Mutating an antibody Fv against an HTH hxlR-type protein

The target is an HTH hxlR-type domain-containing protein from Secundilactobacillus.

Target sequence: MIVTKRDISVGTRVGLELINNKWYALILTNLTDDFSDFMILRKKIRGISTLNLLLAISKLMTLGLITDDDEYAYRLLPAGVAMQNVLNTLHHWGNQQLKGLNQATMR

Starting Fv, numbered sequentially along each chain: VH: EVQLVESGGGLVQPGGSLRLSCAASGFTDDSSGYHWVRQAPGKGLEWVASIFPDIKKTYYADSVKGRFTISADTSKNTAYLQMNSLRAEDTAVYYCARIRFVDGKDPLAYWGQGTLVTVSS VL: DIQMTQSPSSLSASVGDRVTITCRASQSISDDLAWYQQKPGKAPKLLIYSASSLESGVPSRFSGSRSGTDFTLTISSLQPEDFATYYCQQNMGILLTFGQGTKVEIK

Backbone model:
Amino acid sequence: MIVTKRDISVGTRVGLELINNKWYALILTNLTDDFSDFMILRKKIRGISTLNLLLAISKLMTLGLITDDDEYAYRLLPAGVAMQNVLNTLHHWGNQQLKGLNQATMR
Amino acid sequence: EVQLVESGGGLVQPGGSLRLSCAASGFTDDSSGYHWVRQAPGKGLEWVASIFPDIKKTYYADSVKGRFTISADTSKNTAYLQMNSLRAEDTAVYYCARIRFVDGKDPLAYWGQGTLVTVSS
Amino acid sequence: DIQMTQSPSSLSASVGDRVTITCRASQSISDDLAWYQQKPGKAPKLLIYSASSLESGVPSRFSGSRSGTDFTLTISSLQPEDFATYYCQQNMGILLTFGQGTKVEIK
């Protein structure tokens, strides 16, 4: 089957929806492949409530991006590490664009 | 209007069991969960257990772990607290409470009027 | 566990007095603190959430503030209906904890 370039692939669309959610992105960027406690994670994410964090964690676990220790600690799975790298690349690209904008404004 | 109504309290001997119910009405948000908070006579408030049905998670205070089980039937908008191996120190008014999810804050804004559990011989 | 140390355990005051109740958290909980009022035979009633936000329908004589891990409930001019027990409660973590309460009595 030939897929036209009119449509973003299902995989790309899922990725875009995921990184557009600030809670999911912040959770993924604040975890490692070592377990980190719920309270520590919540303190790193300014403005997130306990309920919002529980809901977001549940979604990321369902997607296979993170896992728990059957209690209150969480870590990245390999797919979560891969997505964190995507977020880091987006961060780097965006910072390059901001530097360009600042230089243009100085003129 | 939102409402929480607890039931199932009563007098029970040590080692006995009781099942409390919390019937909820008027709530449109299923994600806020149900929380049991108890108050022994003349004492302060103590959180007991929480259930978040949407994510299938339950949490317990250390004082009740292994003895109490929180559950929910979302089709009936009702939470339950099964209390086994009851002790004298479990004597309390048991309140059902729910959080208000507004502005990303989690206060226990909704409370029932409580149901009394008395554990004595 | 996050310990909430509330003081005083009781106080006597007259109508019109300014009343201050304090609550100290054993660790940083940001603004994740609520204040409740409870009258004999009644359920607790939410007064203040997020440390300083006044619940709808609560009189403006009630106010809350935070300094680090110290939280204060103030009643600017005590009214006859304000004689009650007051509790602080942290909701930073999954495990909720309350202060031991402050009973406000008629002098």
């Amino acid at each position: 089957m030939i897929v036209t370039k009119r449509d973003i692939s299902v995989g790309t669309r899922v990725g875009l929806e995921l990184i557009n959610n600030k809670w999911y992105a912040l959770i993924l960027t604040n975890l490692t492949d070592d377990f980190s406690d719920f309270m520590i994670l919540r303190k790193k994410i300014r403005g997130i409530s306990t309920l919002n964090l529980l809901l977001a964690i549940s979604k990321l676990m369902t997607l296979g991006l993170i896992t728990d220790d059957d209690e209150y600690a969480y870590r990245l799975l390999p797919a979560g590490v891969a997505m964190q790298n995507v977020l880091n690349t987006l961060h780097h690209w965006g910072n390059q664009q901001l530097k360009g904008l600042n230089q243009a404004t100085m003129r | 209007e939102v409402q929480l109504v607890e039931s199932g309290g009563g007098l029970v001997q040590p080692g006995g069991s009781l099942r409390l119910s919390c019937a909820a009405s008027g709530f449109t948000d299923d994600s806020s969960g149900y929380h049991w908070v108890r108050q022994a006579p003349g004492k302060g408030l103590e959180w007991v257990a929480s259930i978040f049905p949407d994510i299938k998670k339950t949490y317990y205070a250390d004082s009740v772990k292994g003895r109490f089980t929180i559950s929910a039937d979302t089709s009936k908008n009702t939470a339950y607290l099964q209390m086994n191996s009851l002790r004298a120190e479990d004597t309390a008014v048991y309140y059902c409470a729910r959080i208000r999810f507004v502005d990303g804050k989690d206060p226990l804004a909704y409370w029932g009027q409580g149901t009394l559990v008395t554990v004595s011989s | 566990d996050i310990q909430m140390t509330q003081s005083p355990s009781s106080l006597s005051a007259s109508v019109g007095d300014r009343v201050t109740i304090t609550c100290r958290a054993s660790q940083s909980i940001s603004d994740d603190l609520a204040w409740y009022q409870q009258k004999p035979g009644k359920a607790p009633k939410l007064l203040i959430y997020s440390a300083s936000s006044l619940e709808s329908g609560v009189p403006s004589r009630f106010s809350g503030s935070r300094s680090g891990t110290d939280f204060t409930l103030t009643i600017s001019s005590l009214q006859p209906e304000d004689f009650a027990t007051y509790y602080c409660q942290q909701n930073m973590g999954i495990l909720l904890t309350f202060g031991q309460g402050t009973k406000v009595e008629i002098k």

All structures here are models, so every effect on binding is a prediction, not a measurement.

Round 1. Heavy I55S + heavy K57I, both in CDR-H2, is inferior by the score to the starting design, which stays as the current lead. The pair trades a hydrophobic side chain for a polar one and a charged one for a hydrophobic one. Neither design docks reliably, so contacts offer no explanation.

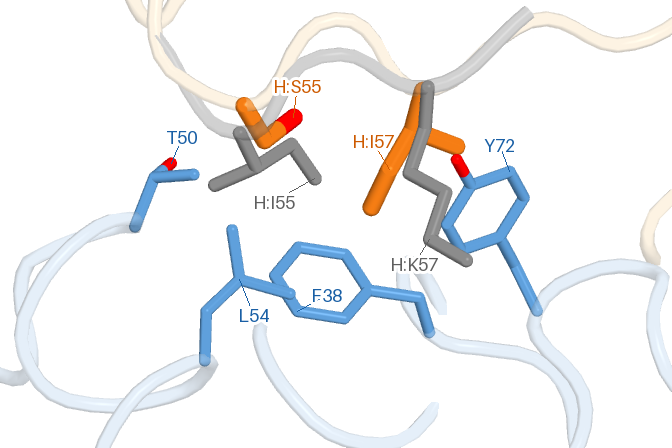
Heavy I55S + heavy K57I, with the old binder laid onto the new pose, old side chains gray, new ones orange, and target Phe38, Thr50, Leu54 and Tyr72 blue. Each close-up shows one of several predicted models, with close polar atoms joined by dashes; a bond that most other predictions lack is treated as absent in the text.

Round 2. With heavy I55L, predicted affinity is lower. Leucine keeps the size of isoleucine but moves the branch outward. The pose remains uncertain, leaving the cause unknown.

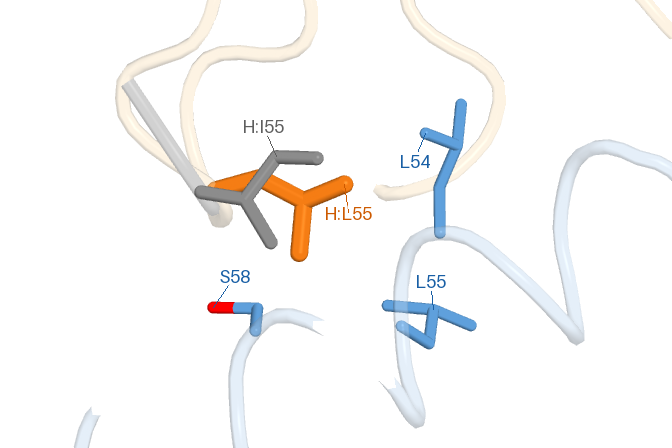
Heavy I55L with target Leu54, Leu55 and Ser58.

Round 3. Light G93P, in CDR-L3, has a negative predicted effect. Proline restricts a backbone that glycine leaves flexible, but without a dependable pose we cannot tell whether that matters.

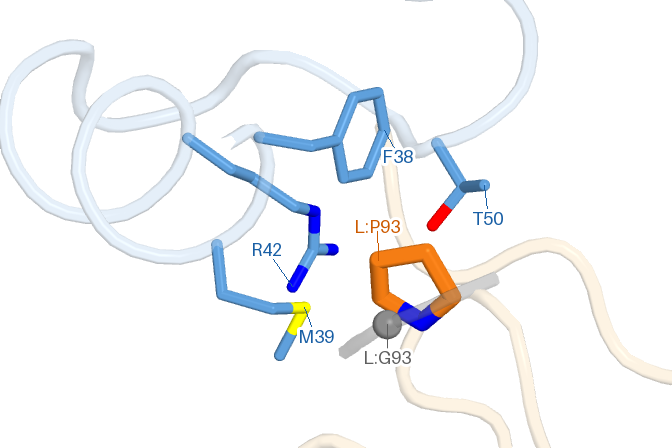
Light G93P with target Phe38, Met39, Arg42 and Thr50.

Round 4. Heavy F101Q, in CDR-H3, makes predicted binding far stronger and becomes the current lead. The model now settles on a pose, in which heavy Gln101 hydrogen-bonds to target Ser49 and Asn52 and rests against Leu51. An amide can donate and accept hydrogen bonds, so it probably suits this polar spot, where a loop enters a helix, better than a phenyl ring does.

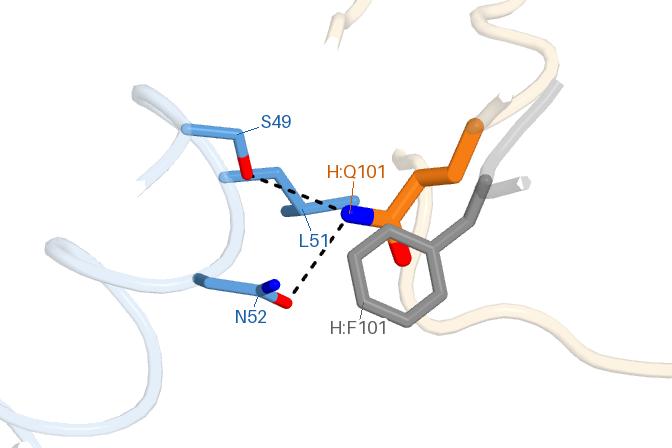
Heavy F101Q with target Ser49, Leu51 and Asn52.

Round 5. Light S28Q, in CDR-L1, leaves predicted affinity about the same, and the lead is unchanged. Serine only grazes target Lys43, whereas the glutamine variant forms a backbone hydrogen bond to it. That bond does not use the new side chain and brings no evident gain.

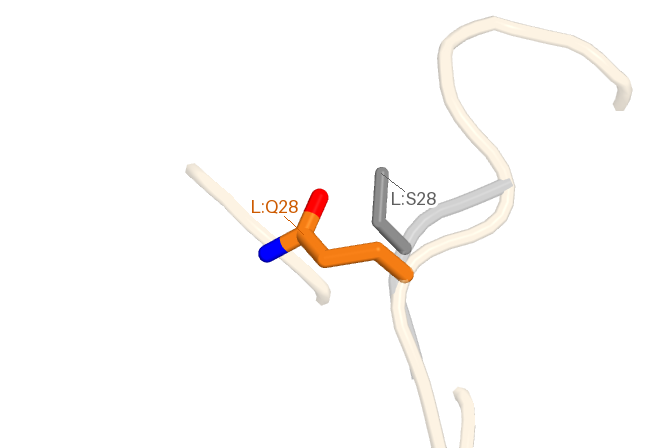
Light S28Q, with no target residue close enough to draw.

Round 6. Heavy D106F, in CDR-H3, is far inferior by the score. Heavy Asp106 hydrogen-bonds to target Ser49 and to the backbone of Thr50 and Leu51, and also lies against Leu51. With phenylalanine, the pose becomes unreliable. The carboxylate likely caps the exposed backbone NH groups at the start of this helix, which an aromatic ring cannot do.

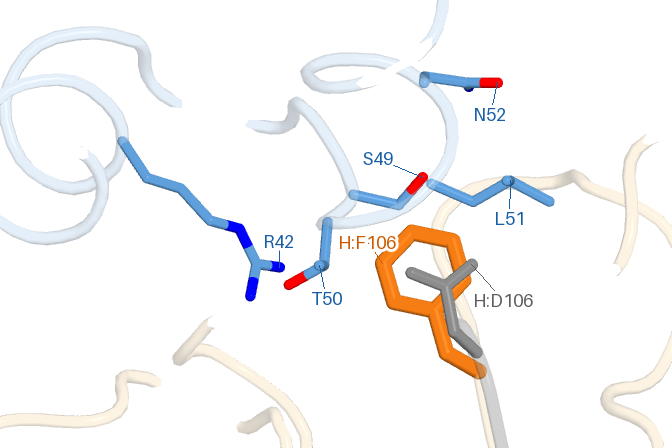
Heavy D106F, laid onto the earlier design's pose, with target Arg42, Ser49, Thr50, Leu51 and Asn52.

Round 7. Predicted binding is weaker with heavy G104R + heavy D106S. In CDR-H3, Gly104 skims target Gly47 and Ser49, and arginine merely skims Ser49 and Asn52. Heavy Ser106 holds no stable contact, and heavy Gln101 loses both hydrogen bonds and its packing. The loop's polar network seems to come apart, though this round cannot divide the blame.

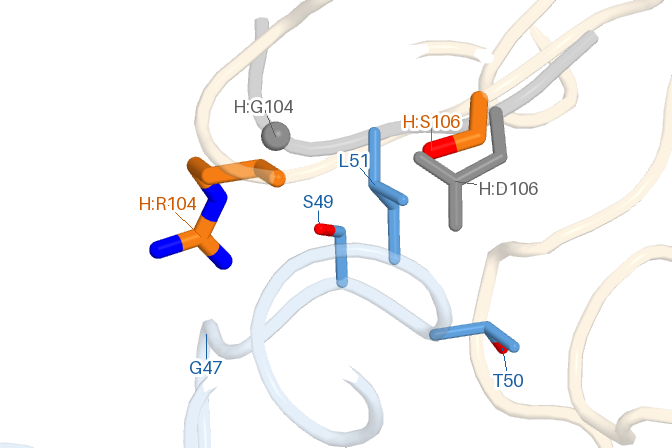
Heavy G104R + heavy D106S with target Gly47, Ser49, Thr50 and Leu51.

Round 8. Heavy D106S alone also lowers predicted affinity. Serine only brushes target Ser49, Thr50 and Leu51, where aspartate makes hydrogen bonds. Polarity is apparently not enough: the site seems to need the reach or charge of the carboxylate.

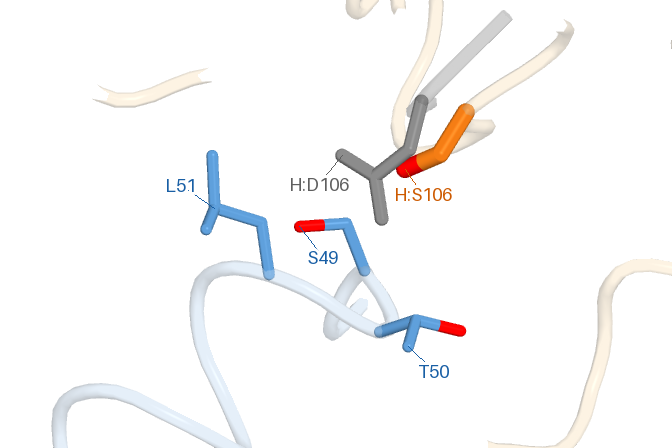
Heavy D106S with target Ser49, Thr50 and Leu51.

Round 9. For heavy G104L, the predicted effect is strongly negative. Glycine has little contact with target Gly47 and Ser49, yet leucine leaves no trustworthy pose. The loop may need glycine's small size or backbone freedom, which would also fit the arginine variant.

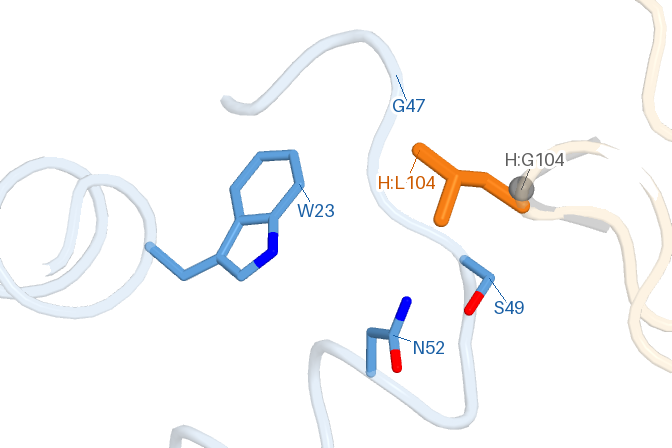
Heavy G104L with target Trp23, Gly47, Ser49 and Asn52.

Round 10. Light M92Y + light I94F, in CDR-L3, gives much weaker predicted binding. In the lead, light Met92 packs against target Arg42 and Lys43, with backbone hydrogen bonds to Arg42 and Thr50, while light Ile94 nestles among Phe38, Leu54 and Tyr72. The variant no longer docks convincingly. Two rigid rings may overfill these sites, but either mutation could be responsible.

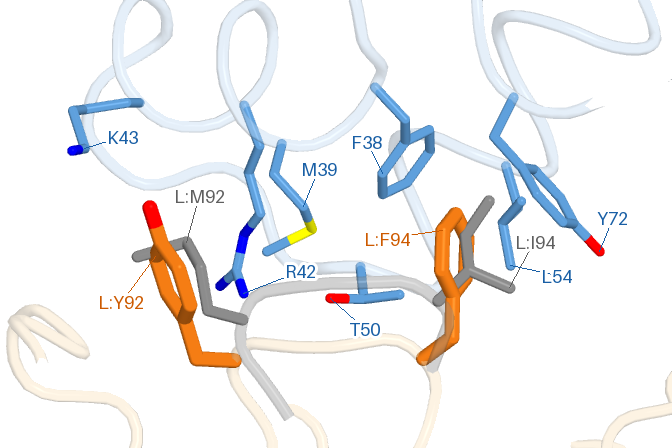
Light M92Y + light I94F with target Phe38, Met39, Arg42, Lys43, Thr50, Leu54 and Tyr72.

Round 11. Light G93S is about level by the score and is not kept. Glycine lightly touches target Phe38, Met39, Arg42 and Thr50, and serine only Met39 and Thr50. Light Asn91 loses a backbone hydrogen bond to Arg42 at no clear cost. A small side chain appears tolerated here.

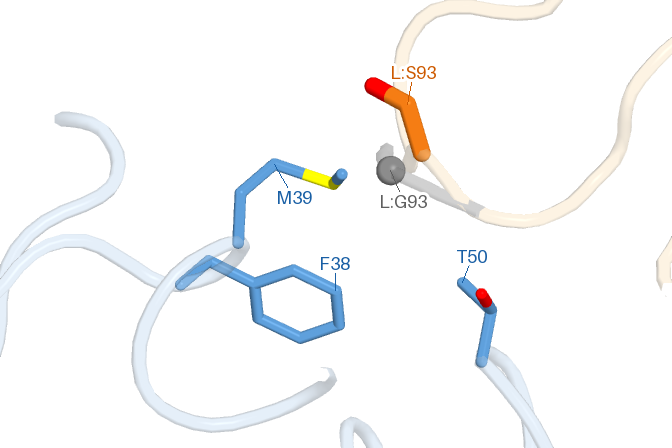
Light G93S with target Phe38, Met39 and Thr50.

Round 12. Light S28N has an essentially neutral predicted effect, so serine stays. As with glutamine, a faint contact with target Lys43 becomes a backbone hydrogen bond. These three polar side chains look interchangeable.

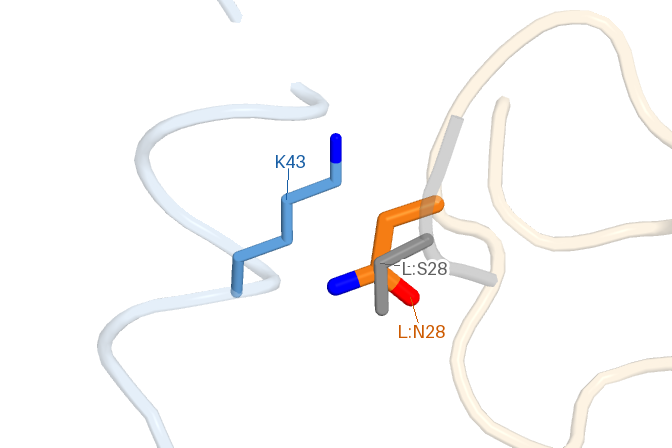
Light S28N with target Lys43.

Round 13. With heavy S31D + heavy Q101R, predicted affinity hardly changes, and the lead stands. In CDR-H1, aspartate lies against target Leu55 as serine does. Heavy Arg101 keeps the Leu51 packing and the Asn52 hydrogen bond, but not the bond to Ser49. Heavy Asp106 loses its bonds to the target backbone, while heavy Lys105 is no longer close to the like-charged target Arg42. Relief of that repulsion may offset the lost bonds.

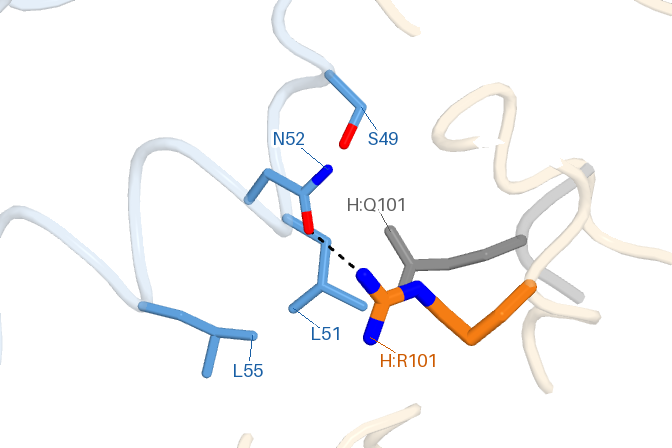
Heavy Q101R with target Ser49, Leu51, Asn52 and Leu55.

Round 14. Heavy I55L, now on the current lead, again weakens predicted binding. Isoleucine packs against target Leu54, Leu55 and Ser58, whereas leucine meets only the two leucines. The beta-branched shape probably fits this helix face more closely.

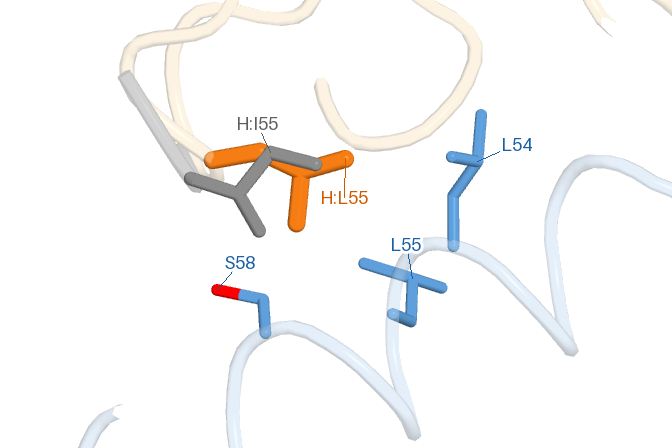
Heavy I55L with target Leu54, Leu55 and Ser58.

Round 15. Heavy S31W + heavy K57H sharply lowers predicted affinity. Serine rests on target Leu55, but the much larger tryptophan only glances off Leu51 and Leu55. Heavy Lys57 forms a salt bridge with Asp68 on a target strand; histidine, shorter and mostly uncharged, just brushes Ser58. Lost packing and lost charge pairing may both contribute.

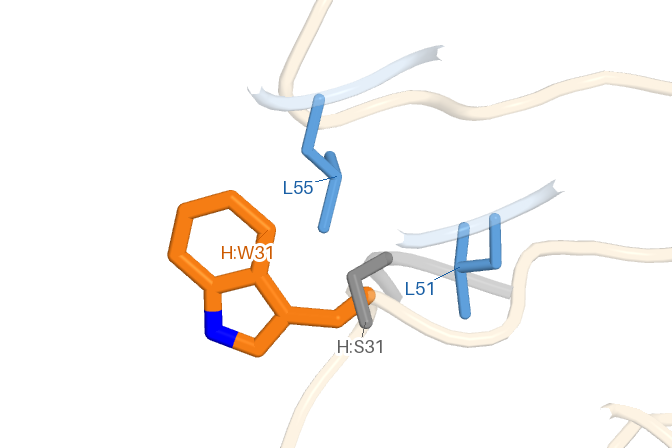
Heavy S31W with target Leu51 and Leu55.

Round 16. Heavy S31K + heavy S32I, in CDR-H1, is superior by the score and becomes the current lead. Lysine keeps the packing on target Leu55, and isoleucine packs against Leu51, which serine scarcely reaches. Heavy Gly104 gains a backbone hydrogen bond to Arg42, while heavy Asp106 gives up its Ser49 bond and Leu51 packing. Better hydrophobic cover of Leu51 is a plausible cause, but neither mutation is tested alone.

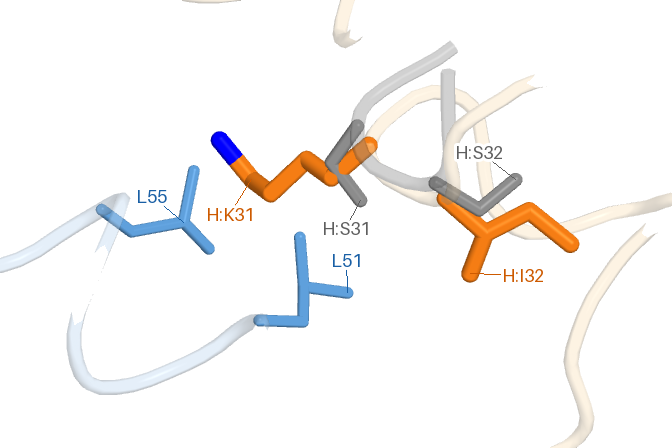
Heavy S31K + heavy S32I with target Leu51 and Leu55.

Round 17. The predicted effect of light D32P, in CDR-L1, is negative. Aspartate forms a salt bridge with target Arg42, which proline hardly touches. Heavy Lys105 also ceases to crowd Arg42, but that relief apparently does not make up for the lost ion pair or a stiffer loop.

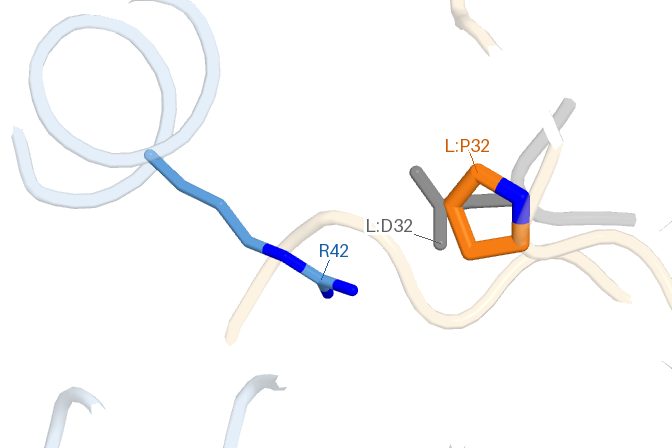
Light D32P with target Arg42.

Round 18. Heavy D106L makes predicted binding far weaker. Leucine packs against target Thr50 but cannot replace aspartate's hydrogen bonds to the Thr50 and Leu51 backbone. Although heavy Gly104 gains a main-chain bond with Leu51, heavy Lys31 and Ile55 lose their packing on Leu55, and heavy Ile32 loses Leu51. All three replacements at this position suggest that the aspartate helps position the wider interface.

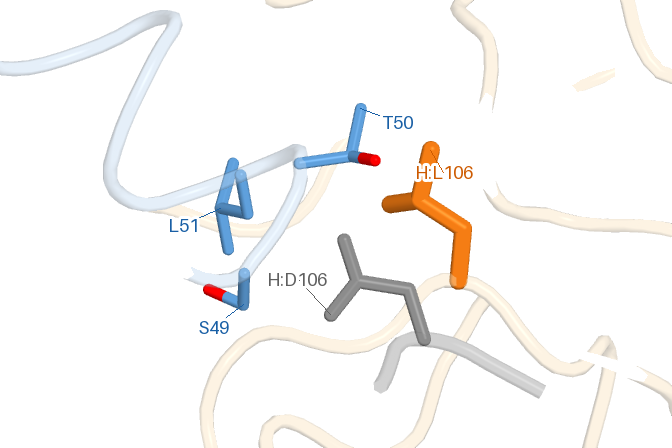
Heavy D106L with target Ser49, Thr50 and Leu51.

The best design comes from round 16 and carries heavy S31K + heavy S32I + heavy F101Q. It is far superior to the start by the score, and its modeled interface is moderately confident.

Final sequence: VH: EVQLVESGGGLVQPGGSLRLSCAASGFTDDKIGYHWVRQAPGKGLEWVASIFPDIKKTYYADSVKGRFTISADTSKNTAYLQMNSLRAEDTAVYYCARIRQVDGKDPLAYWGQGTLVTVSS VL: DIQMTQSPSSLSASVGDRVTITCRASQSISDDLAWYQQKPGKAPKLLIYSASSLESGVPSRFSGSRSGTDFTLTISSLQPEDFATYYCQQNMGILLTFGQGTKVEIK

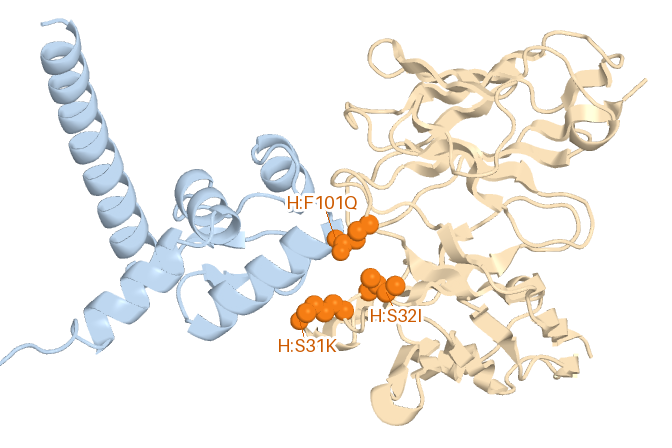
The final complex, with the target pale blue, the binder pale orange and the side chains that differ from the start as orange spheres.

What does this target want from a binder? Around target Ser49 to Asn52, the predictions favor hydrogen-bonding partners: glutamine at heavy 101 and aspartate at heavy 106, with glycine kept at heavy 104. On the helix face of target Leu51, Leu54 and Leu55, they favor close nonpolar packing, supplied by heavy Ile32, Phe52, Ile55 and the chain of Lys31. Light Ile94 covers target Phe38, Leu54 and Tyr72, while light Met92 lies along Met39, Arg42 and Lys43. They also favor opposite charges, with light Asp32 facing target Arg42 and heavy Lys57 facing target Asp68. Light 28 accepts several polar residues, and light 93 accepts glycine or serine.

The predictions argue against phenylalanine at heavy 101, hydrophobic residues or serine at heavy 106, bulk at heavy 104, leucine at heavy 55 and proline at light 32. Aromatic replacements at light 92, light 94 and heavy 31 also warrant caution, although they are tested only in pairs.